# Fitting a nanobody to a Polymorphobacter host attachment protein

An isoleucine on a strand lay at the heart of the site on the target, a host attachment family protein from Polymorphobacter. The starting nanobody surrounded its side chain and hydrogen-bonded to its backbone. Nothing was measured in a lab: all structures were modelled, and each effect was judged by computation.

Target: MQLAHGTIVAVADGEKLTLYRNGGSDSAPQLTAIGTPGVGNDNIASGGRHHSSSANPDDSQLVEDGHAGAVASLINKMALEGEIDALVVVAPPKTLGELRKHWHKVTEGKITGEVGKEMTGASVADIAAMLAKA

Starting nanobody: QVQLQESGGGLVQPGGSLRLSCAASGSGFSGALMGWYRQVPGKERELVATIIGASLALFADSARGRFTISRGNAKNTVYLQMNNLKPEDTAVYYCWSFSLTRDRRETWGQGTQVTVSS

Predicted complex (target, then binder):
Amino acid sequence: MQLAHGTIVAVADGEKLTLYRNGGSDSAPQLTAIGTPGVGNDNIASGGRHHSSSANPDDSQLVEDGHAGAVASLINKMALEGEIDALVVVAPPKTLGELRKHWHKVTEGKITGEVGKEMTGASVADIAAMLAKA
Amino acid sequence: QVQLQESGGGLVQPGGSLRLSCAASGSGFSGALMGWYRQVPGKERELVATIIGASLALFADSARGRFTISRGNAKNTVYLQMNNLKPEDTAVYYCWSFSLTRDRRETWGQGTQVTVSS
């Protein structure tokens, strides 16, 4: 997969999101971590702050689905404010499916790639290598 | 060409606060993505916080909940408010800016020392 200069790479799963930016060329990407959204602001970890005392197994799925909604809301805000020219999303297939339910049309128009892999624990080098093969 | 100038570093006791400032100057500054990285001697620079556009703040795990990042009104100045400082926050703090142009300019400041010691 080729990454245009300035591409935002969102690496997410059911609990985490990290954003990266490609400062390199299409053929020689250089990803720099630019961080994780802040706690307690527009970056609500949906459901992740709930203590579930019910012991209901479906609670963990609801938490993960809410997190995907929060991730999409953040990225939609970035796209609507003109802060994204190109977006690549890396997430497990389940998280990708949930994210797709929440994309704004502007955000969808910025998506240049999707990769169904769990990479939130991976190094920058591993993410870049995986994207080069994708 | 773009230049970044940091200020606000110094010596502070554990639990204390500091506010770092970074002023960008020079022609061709776009300012869309700015931030702060830090370096302990003998280690690689690590992320502290970035700001995208006017107000979208992103953080390293070590900074979340303790630090905030903001822009000045002219958008050529970025502030890092550091609260509840710990000895492990001791480092040289570098302002960083990234250009969205095809020339892929990263610009780094010269750094400002932050020392957290009792």

Numbering is sequential along each chain, rather than by an antibody scheme. Each trial made its swaps in the baseline, the best binder so far.

## The strand around target Ile34 and its flanks

Trial 1 made L58F/F59T/R104K. In the binder's CDR2 loop, Leu58 lay against target Leu19 and the stretch from Ile34 to Pro37, while Phe59 paired backbones with Thr36 and touched Gly38. Arg104, in CDR3, met target His5, Gly23 and Gly24. For this binder, the swaps were predicted to hinder binding. No reliable pose emerged, and no single swap could be blamed.

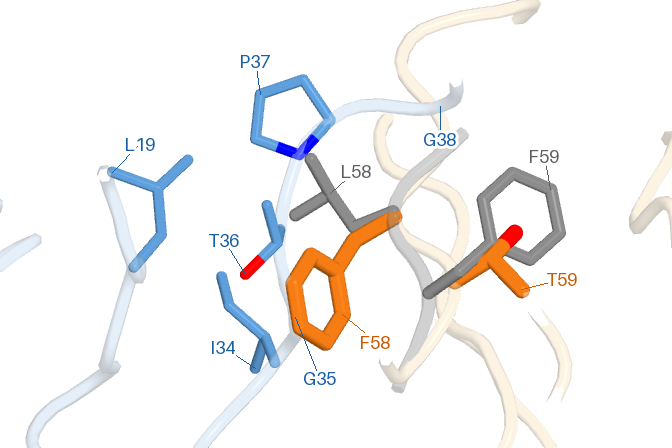
L58F/F59T laid onto the earlier pose near target Leu19 and Ile34 to Gly38, with old side chains gray, new ones orange and target residues blue. Only one of the repeated predictions is pictured each time, with dashes for its possible hydrogen bonds; a bond that most other predictions lack is treated as absent in the text.

Trial 2 made L33F/L100M. Binder Leu33, in CDR1, rested on target Arg21 and Ile34, and Leu100, in CDR3, grazed His5 and Arg21. The pair was predicted to strengthen binding and entered the baseline. Phe33 now met target Ile8 and Ile34, and Met100 reached Asp85. A broader ring on nonpolar side chains and a more flexible chain in CDR3 may both have improved the fit.

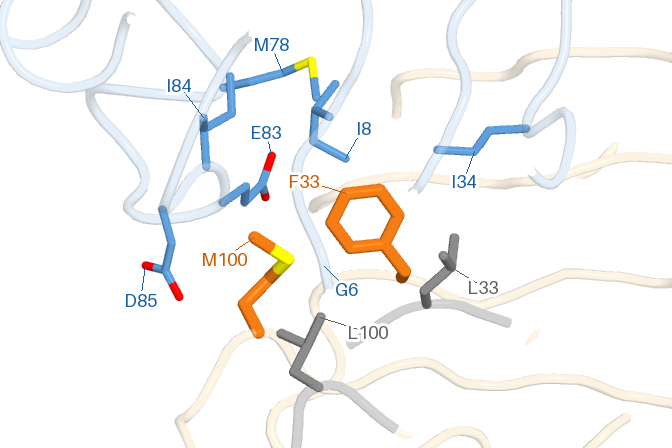
L33F/L100M with target Ile8, Ile34 and Asp85.

Trial 3 made L56W/F59L in CDR2. Binder Leu56 leaned on Leu74 and Met78 of a target helix, and Phe59 ran alongside Thr36 and Gly38. According to the prediction, the binder became far worse at holding the target. Its placement was uncertain. Tryptophan may have crowded the helix, or the loop may have needed its ring at 59.

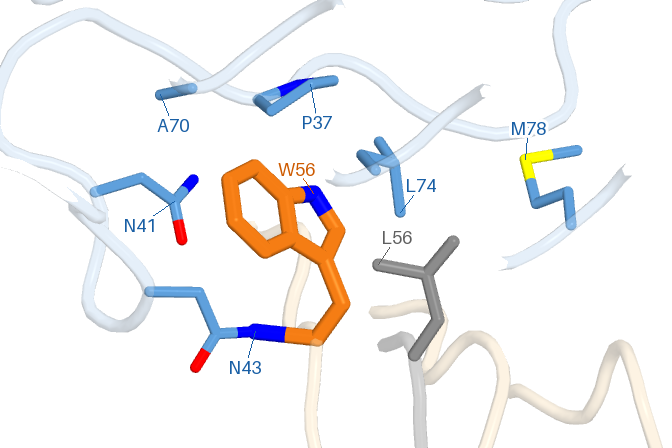
L56W near target Leu74 and Met78.

Trial 4 made L58I/F59Y, changing both binder residues that lay along target Ile34 to Gly38. Judged against the baseline, the modelled hold was much looser. No dependable pose was found. Isoleucine branches close to the backbone and tyrosine adds a hydroxyl, and either might have upset a snug fit.

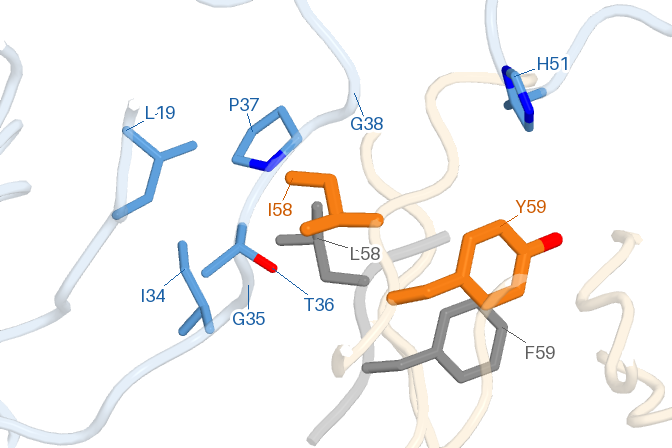
L58I/F59Y beside target Leu19 and Ile34 to Gly38.

## The strand backbone and the helix face

Trial 5 made T50N/L56I. Binder Thr50, in CDR2, touched target Ile34 and hydrogen-bonded to its backbone, while Leu56 met Leu74 and Met78. With these swaps, the computed verdict was essentially no change, so the baseline stood. Asn50 kept the hydrogen bond but lost the packing, and Ile56 added target Lys77 to its helix contacts. Binder Ser55 also bonded to Lys77, and Arg64 touched Val39. Both swaps preserved the original chemistry, which probably explains the tolerance.

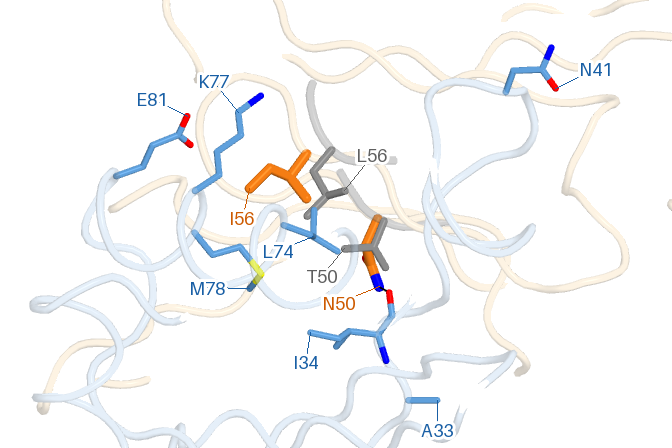
T50N/L56I with target Ile34, Leu74, Lys77 and Met78.

Trial 6 made L56M/L58I, replacing the binder leucines on the target's helix and strand. For this binder, the pair was predicted to hinder binding severely. The model could not place it with confidence. L58I had now appeared in two large setbacks, casting suspicion on early branching at 58, though it was never tested alone.

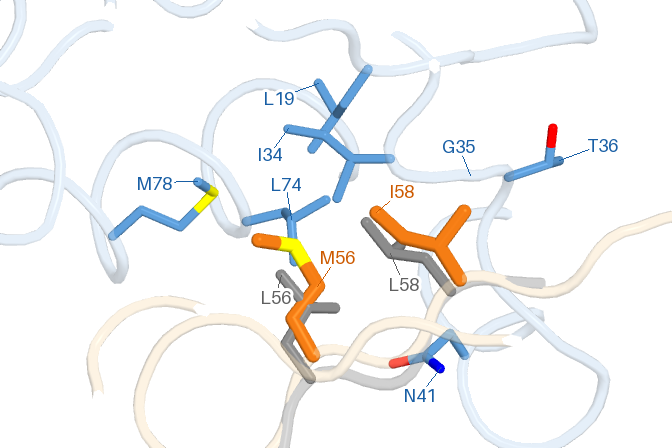
L56M/L58I laid onto the earlier pose near target Leu19, Ile34, Leu74 and Met78.

Trial 7 made T50H/E106A. Binder Thr50 bonded to the target's Ile34 backbone, whereas Glu106, in CDR3, had no lasting target contact. The swaps greatly weakened predicted binding. No trustworthy pose remained. Histidine may have been too bulky where threonine and asparagine fitted, although losing the glutamate could also have mattered.

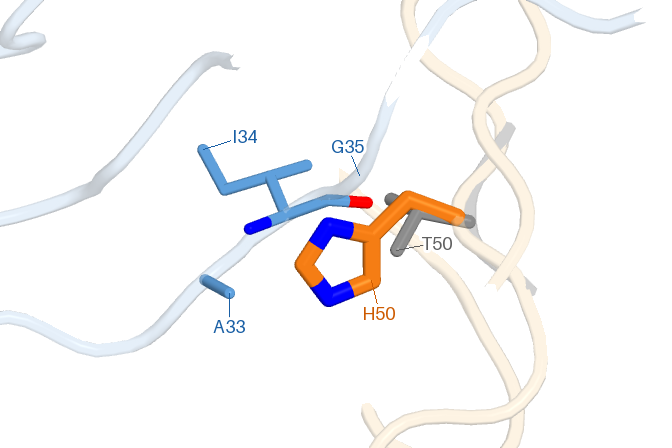
T50H laid onto the earlier pose beside target Ala33, Ile34 and Gly35.

Trial 8 made L56I/L58Y, again at the binder leucines facing target Leu74 and Met78 and the Ile34 strand. According to the prediction, this binder was far worse at holding the target. Its pose was unresolved. Since Ile56 had been tolerated in trial 5, Tyr58 was the likelier cause.

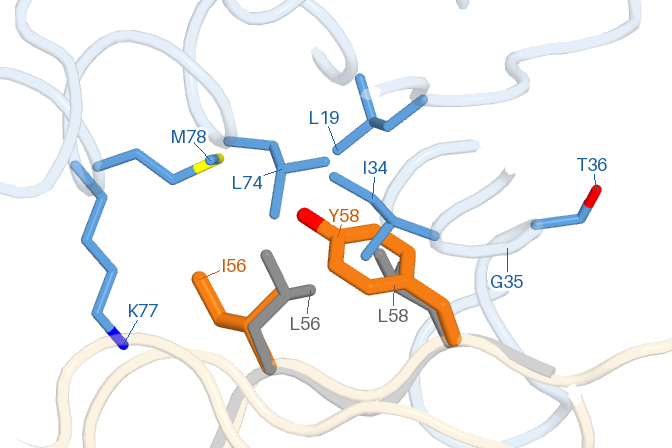
L56I/L58Y laid onto the earlier pose near target Leu19, Ile34, Leu74 and Met78.

Trial 9 made L58Y/E106D. Binder Leu58 covered target Leu19 and Ile34 to Pro37, and Glu106 had no steady partner. Against the baseline, the predicted hold was much looser. Again there was no credible pose. Tyr58 was common to this trial and the previous one, suggesting that its hydroxyl suited this largely nonpolar spot poorly.

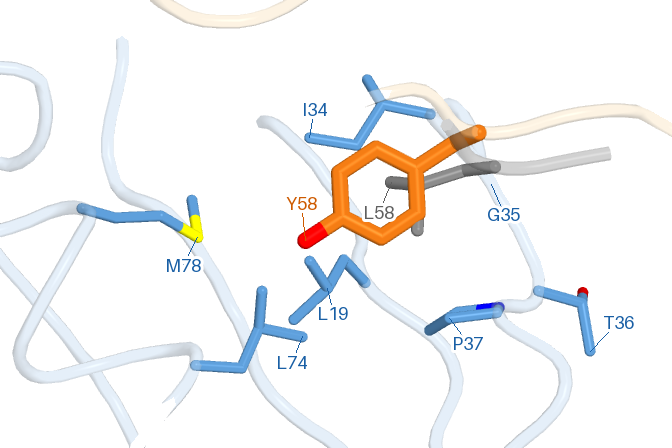
L58Y with target Leu19, Ile34 to Pro37, Leu74 and Met78.

Trial 10 made T50D/A57T in CDR2. Binder Thr50 bonded to the backbone of target Ile34, and the backbone of Ala57 bonded to Asn41. The computed verdict was a large impairment. The binder found no settled position. Unlike threonine or asparagine, a charged aspartate side chain cannot donate a hydrogen bond and is costly to bury. Branching at 57 may also have strained the loop.

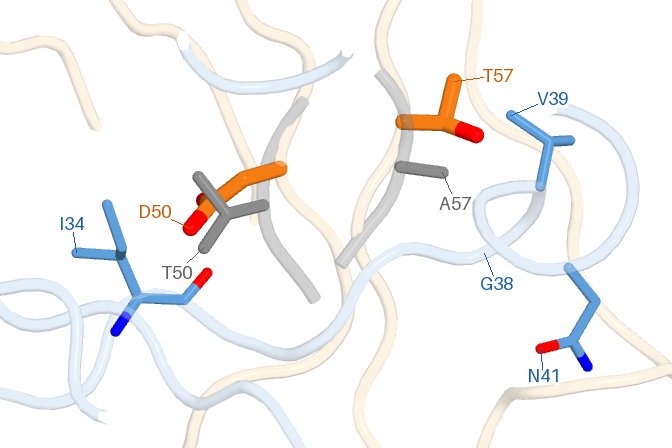
T50D/A57T near target Ile34, Gly38 and Asn41.

Trial 11 made L56P/F98M. Binder Leu56 sat on target Leu74 and Met78, and Phe98, in CDR3, on Gly6 and Arg21. For this binder, the swaps were expected to hinder binding badly. No convincing pose was obtained. Proline could have distorted CDR2, and methionine offered no flat ring for the arginine to lie against.

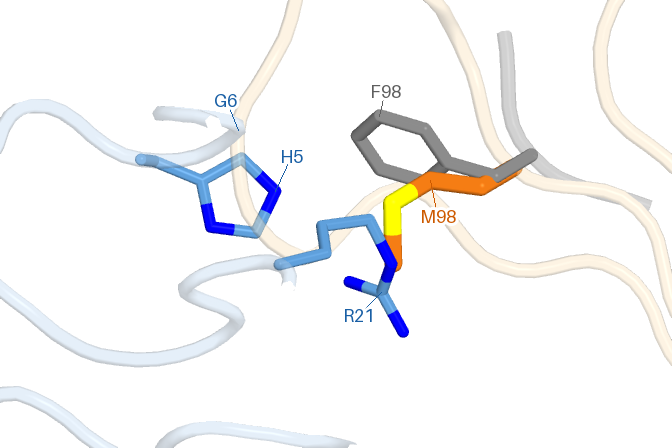
F98M laid onto the earlier pose near target His5, Gly6 and Arg21.

## Around target Met78 and Glu83

Trial 12 made I52F/S55Y/L58F in CDR2. Binder Ile52 touched target Ile34, Met78 and Glu83, Ser55 had no steady contact, and Leu58 lay along the strand. The swaps greatly strengthened predicted binding and were all carried forward. Phe52 covered target Met78, Glu81 and Glu83, while Tyr55 only brushed Asn41. Phe58 kept the leucine's contacts and also reached Leu74, as binder Leu56 left the helix. Framework Tyr37 gained a hydrogen bond to target Arg21.

The two phenylalanines plausibly filled the space between strand and helix better, though neither was isolated. Trial 1 had also contained L58F, so its setback probably reflected the companion swaps or the different background.

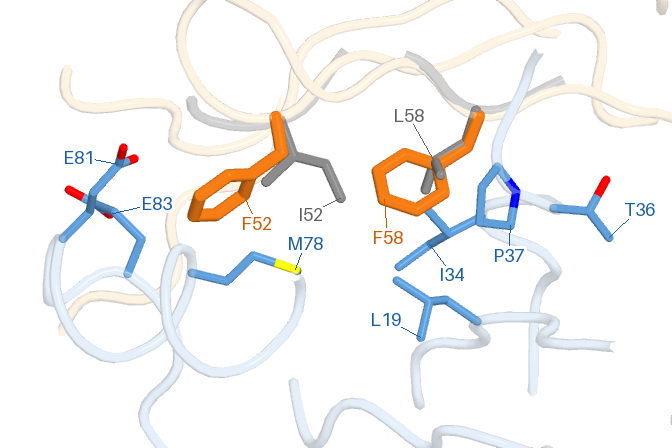
I52F/L58F with target Leu19, Ile34, Met78, Glu81 and Glu83.

Trial 13 made G53Y/A57V in CDR2. Binder Gly53 had no regular target contact, while the Ala57 backbone bonded to target Gly38 and Asn41. According to the prediction, the binder held the target far less well. Its pose could not be trusted. As in trial 10, a branched residue at 57 may have disturbed backbone bonding, though tyrosine at 53 might also have crowded the loop.

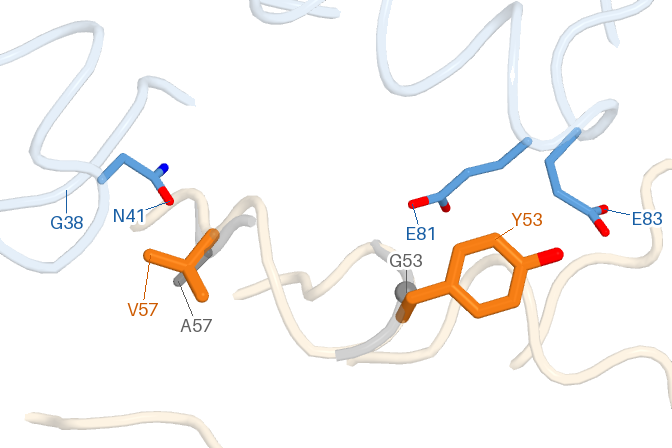
G53Y/A57V laid onto the earlier pose near target Gly38, Asn41, Glu81 and Glu83.

Trial 14 made F52N/F98Y. Binder Phe52 covered target Met78, Glu81 and Glu83, and Phe98 met Gly6 and Arg21. Compared with the baseline, the modelled hold was looser. Asn52 hydrogen-bonded to Glu83 but gave up Met78 and Glu81, and Tyr98 kept only Arg21. The new polar bond apparently did not repay the lost packing.

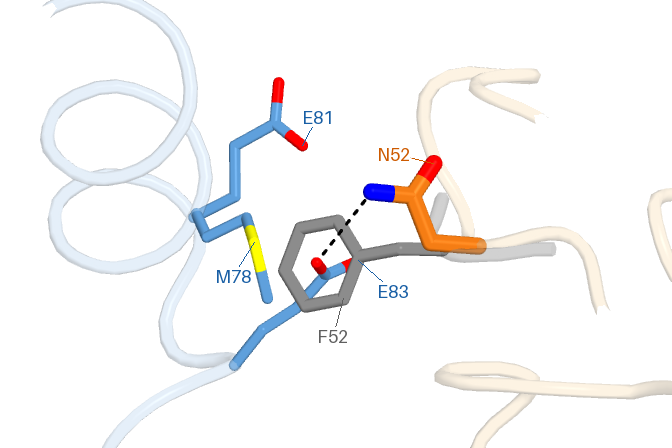
F52N with target Met78, Glu81 and Glu83.

Trial 15 made F52V/G53M, changing the binder ring over target Met78, Glu81 and Glu83 and the glycine beside it, which had no steady contact. The predicted verdict was impairment. Val52 scarcely reached Met78, while Met53 took up contacts with Met78 and Glu81. A flexible neighbour seemed an incomplete substitute for the ring.

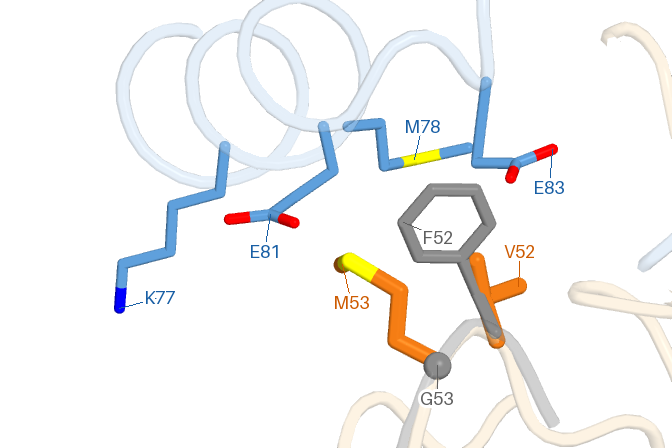
F52V/G53M with target Lys77, Met78, Glu81 and Glu83.

Trial 16 made Y55S/R104Q. Binder Tyr55 skimmed target Asn41, and Arg104 touched His5 and bonded to its backbone. For this binder, the pair was predicted to help binding, and both swaps were kept. The restored Ser55 just grazed target Asn43, and Gln104 had no stable contact, so these local contacts did not explain the gain. A small resettling may have contributed: binder Phe52 reached target Lys77, Phe58 reached Met78, and Ser99 bonded to Glu83.

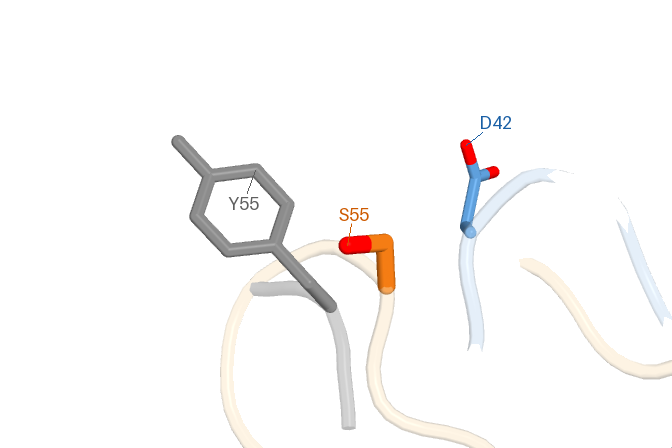
Y55S near target Asp42.

## What this target wants

The best design carried L33F/I52F/L58F/L100M/R104Q. Its interface was modelled with confidence, and its predicted binding was far better than the starting nanobody's.

Final nanobody: QVQLQESGGGLVQPGGSLRLSCAASGSGFSGAFMGWYRQVPGKERELVATIFGASLAFFADSARGRFTISRGNAKNTVYLQMNNLKPEDTAVYYCWSFSMTRDQRETWGQGTQVTVSS

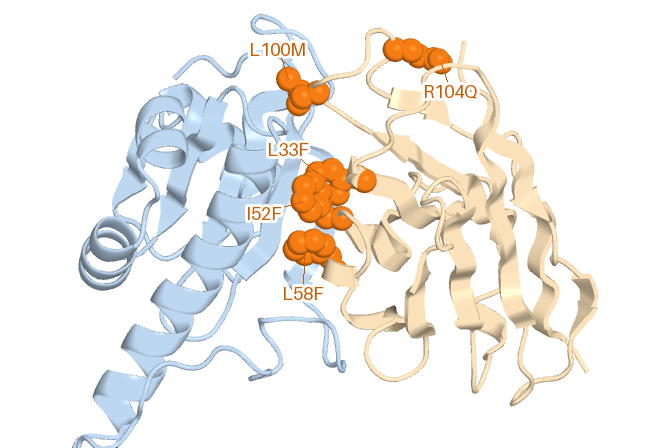
The final complex, with the target pale blue, the binder pale orange and side chains that differ from the start as orange spheres.

The predictions favored broad nonpolar side chains across the target's strand and helix: binder Phe33 on Ile34 and Met78, Phe52 over Met78 and its neighbours, and Phe58 spanning Leu19, the Ile34 strand and the helix. Leucine or isoleucine suited position 56.

They also favored preserving the hydrogen bonds along the target's backbone, with a compact, neutral polar residue at binder position 50, and Ala57 and Phe59 pairing with target Gly38 and Thr36. In the final model, target Arg21 was held by binder Tyr37, Trp96, Phe98 and a salt bridge from Glu106, while Ser99 and Met100 engaged Glu83. Positions 55 and 104 needed no firm contact.

The predictions disfavored designs with isoleucine or tyrosine at 58, histidine or aspartate at 50, branching at 57, a small residue at 52, tryptophan, methionine or proline at 56, or any tested replacement at 59, 98 or 106. Because every swap came with others, these remain warnings about combinations rather than verdicts on single residues.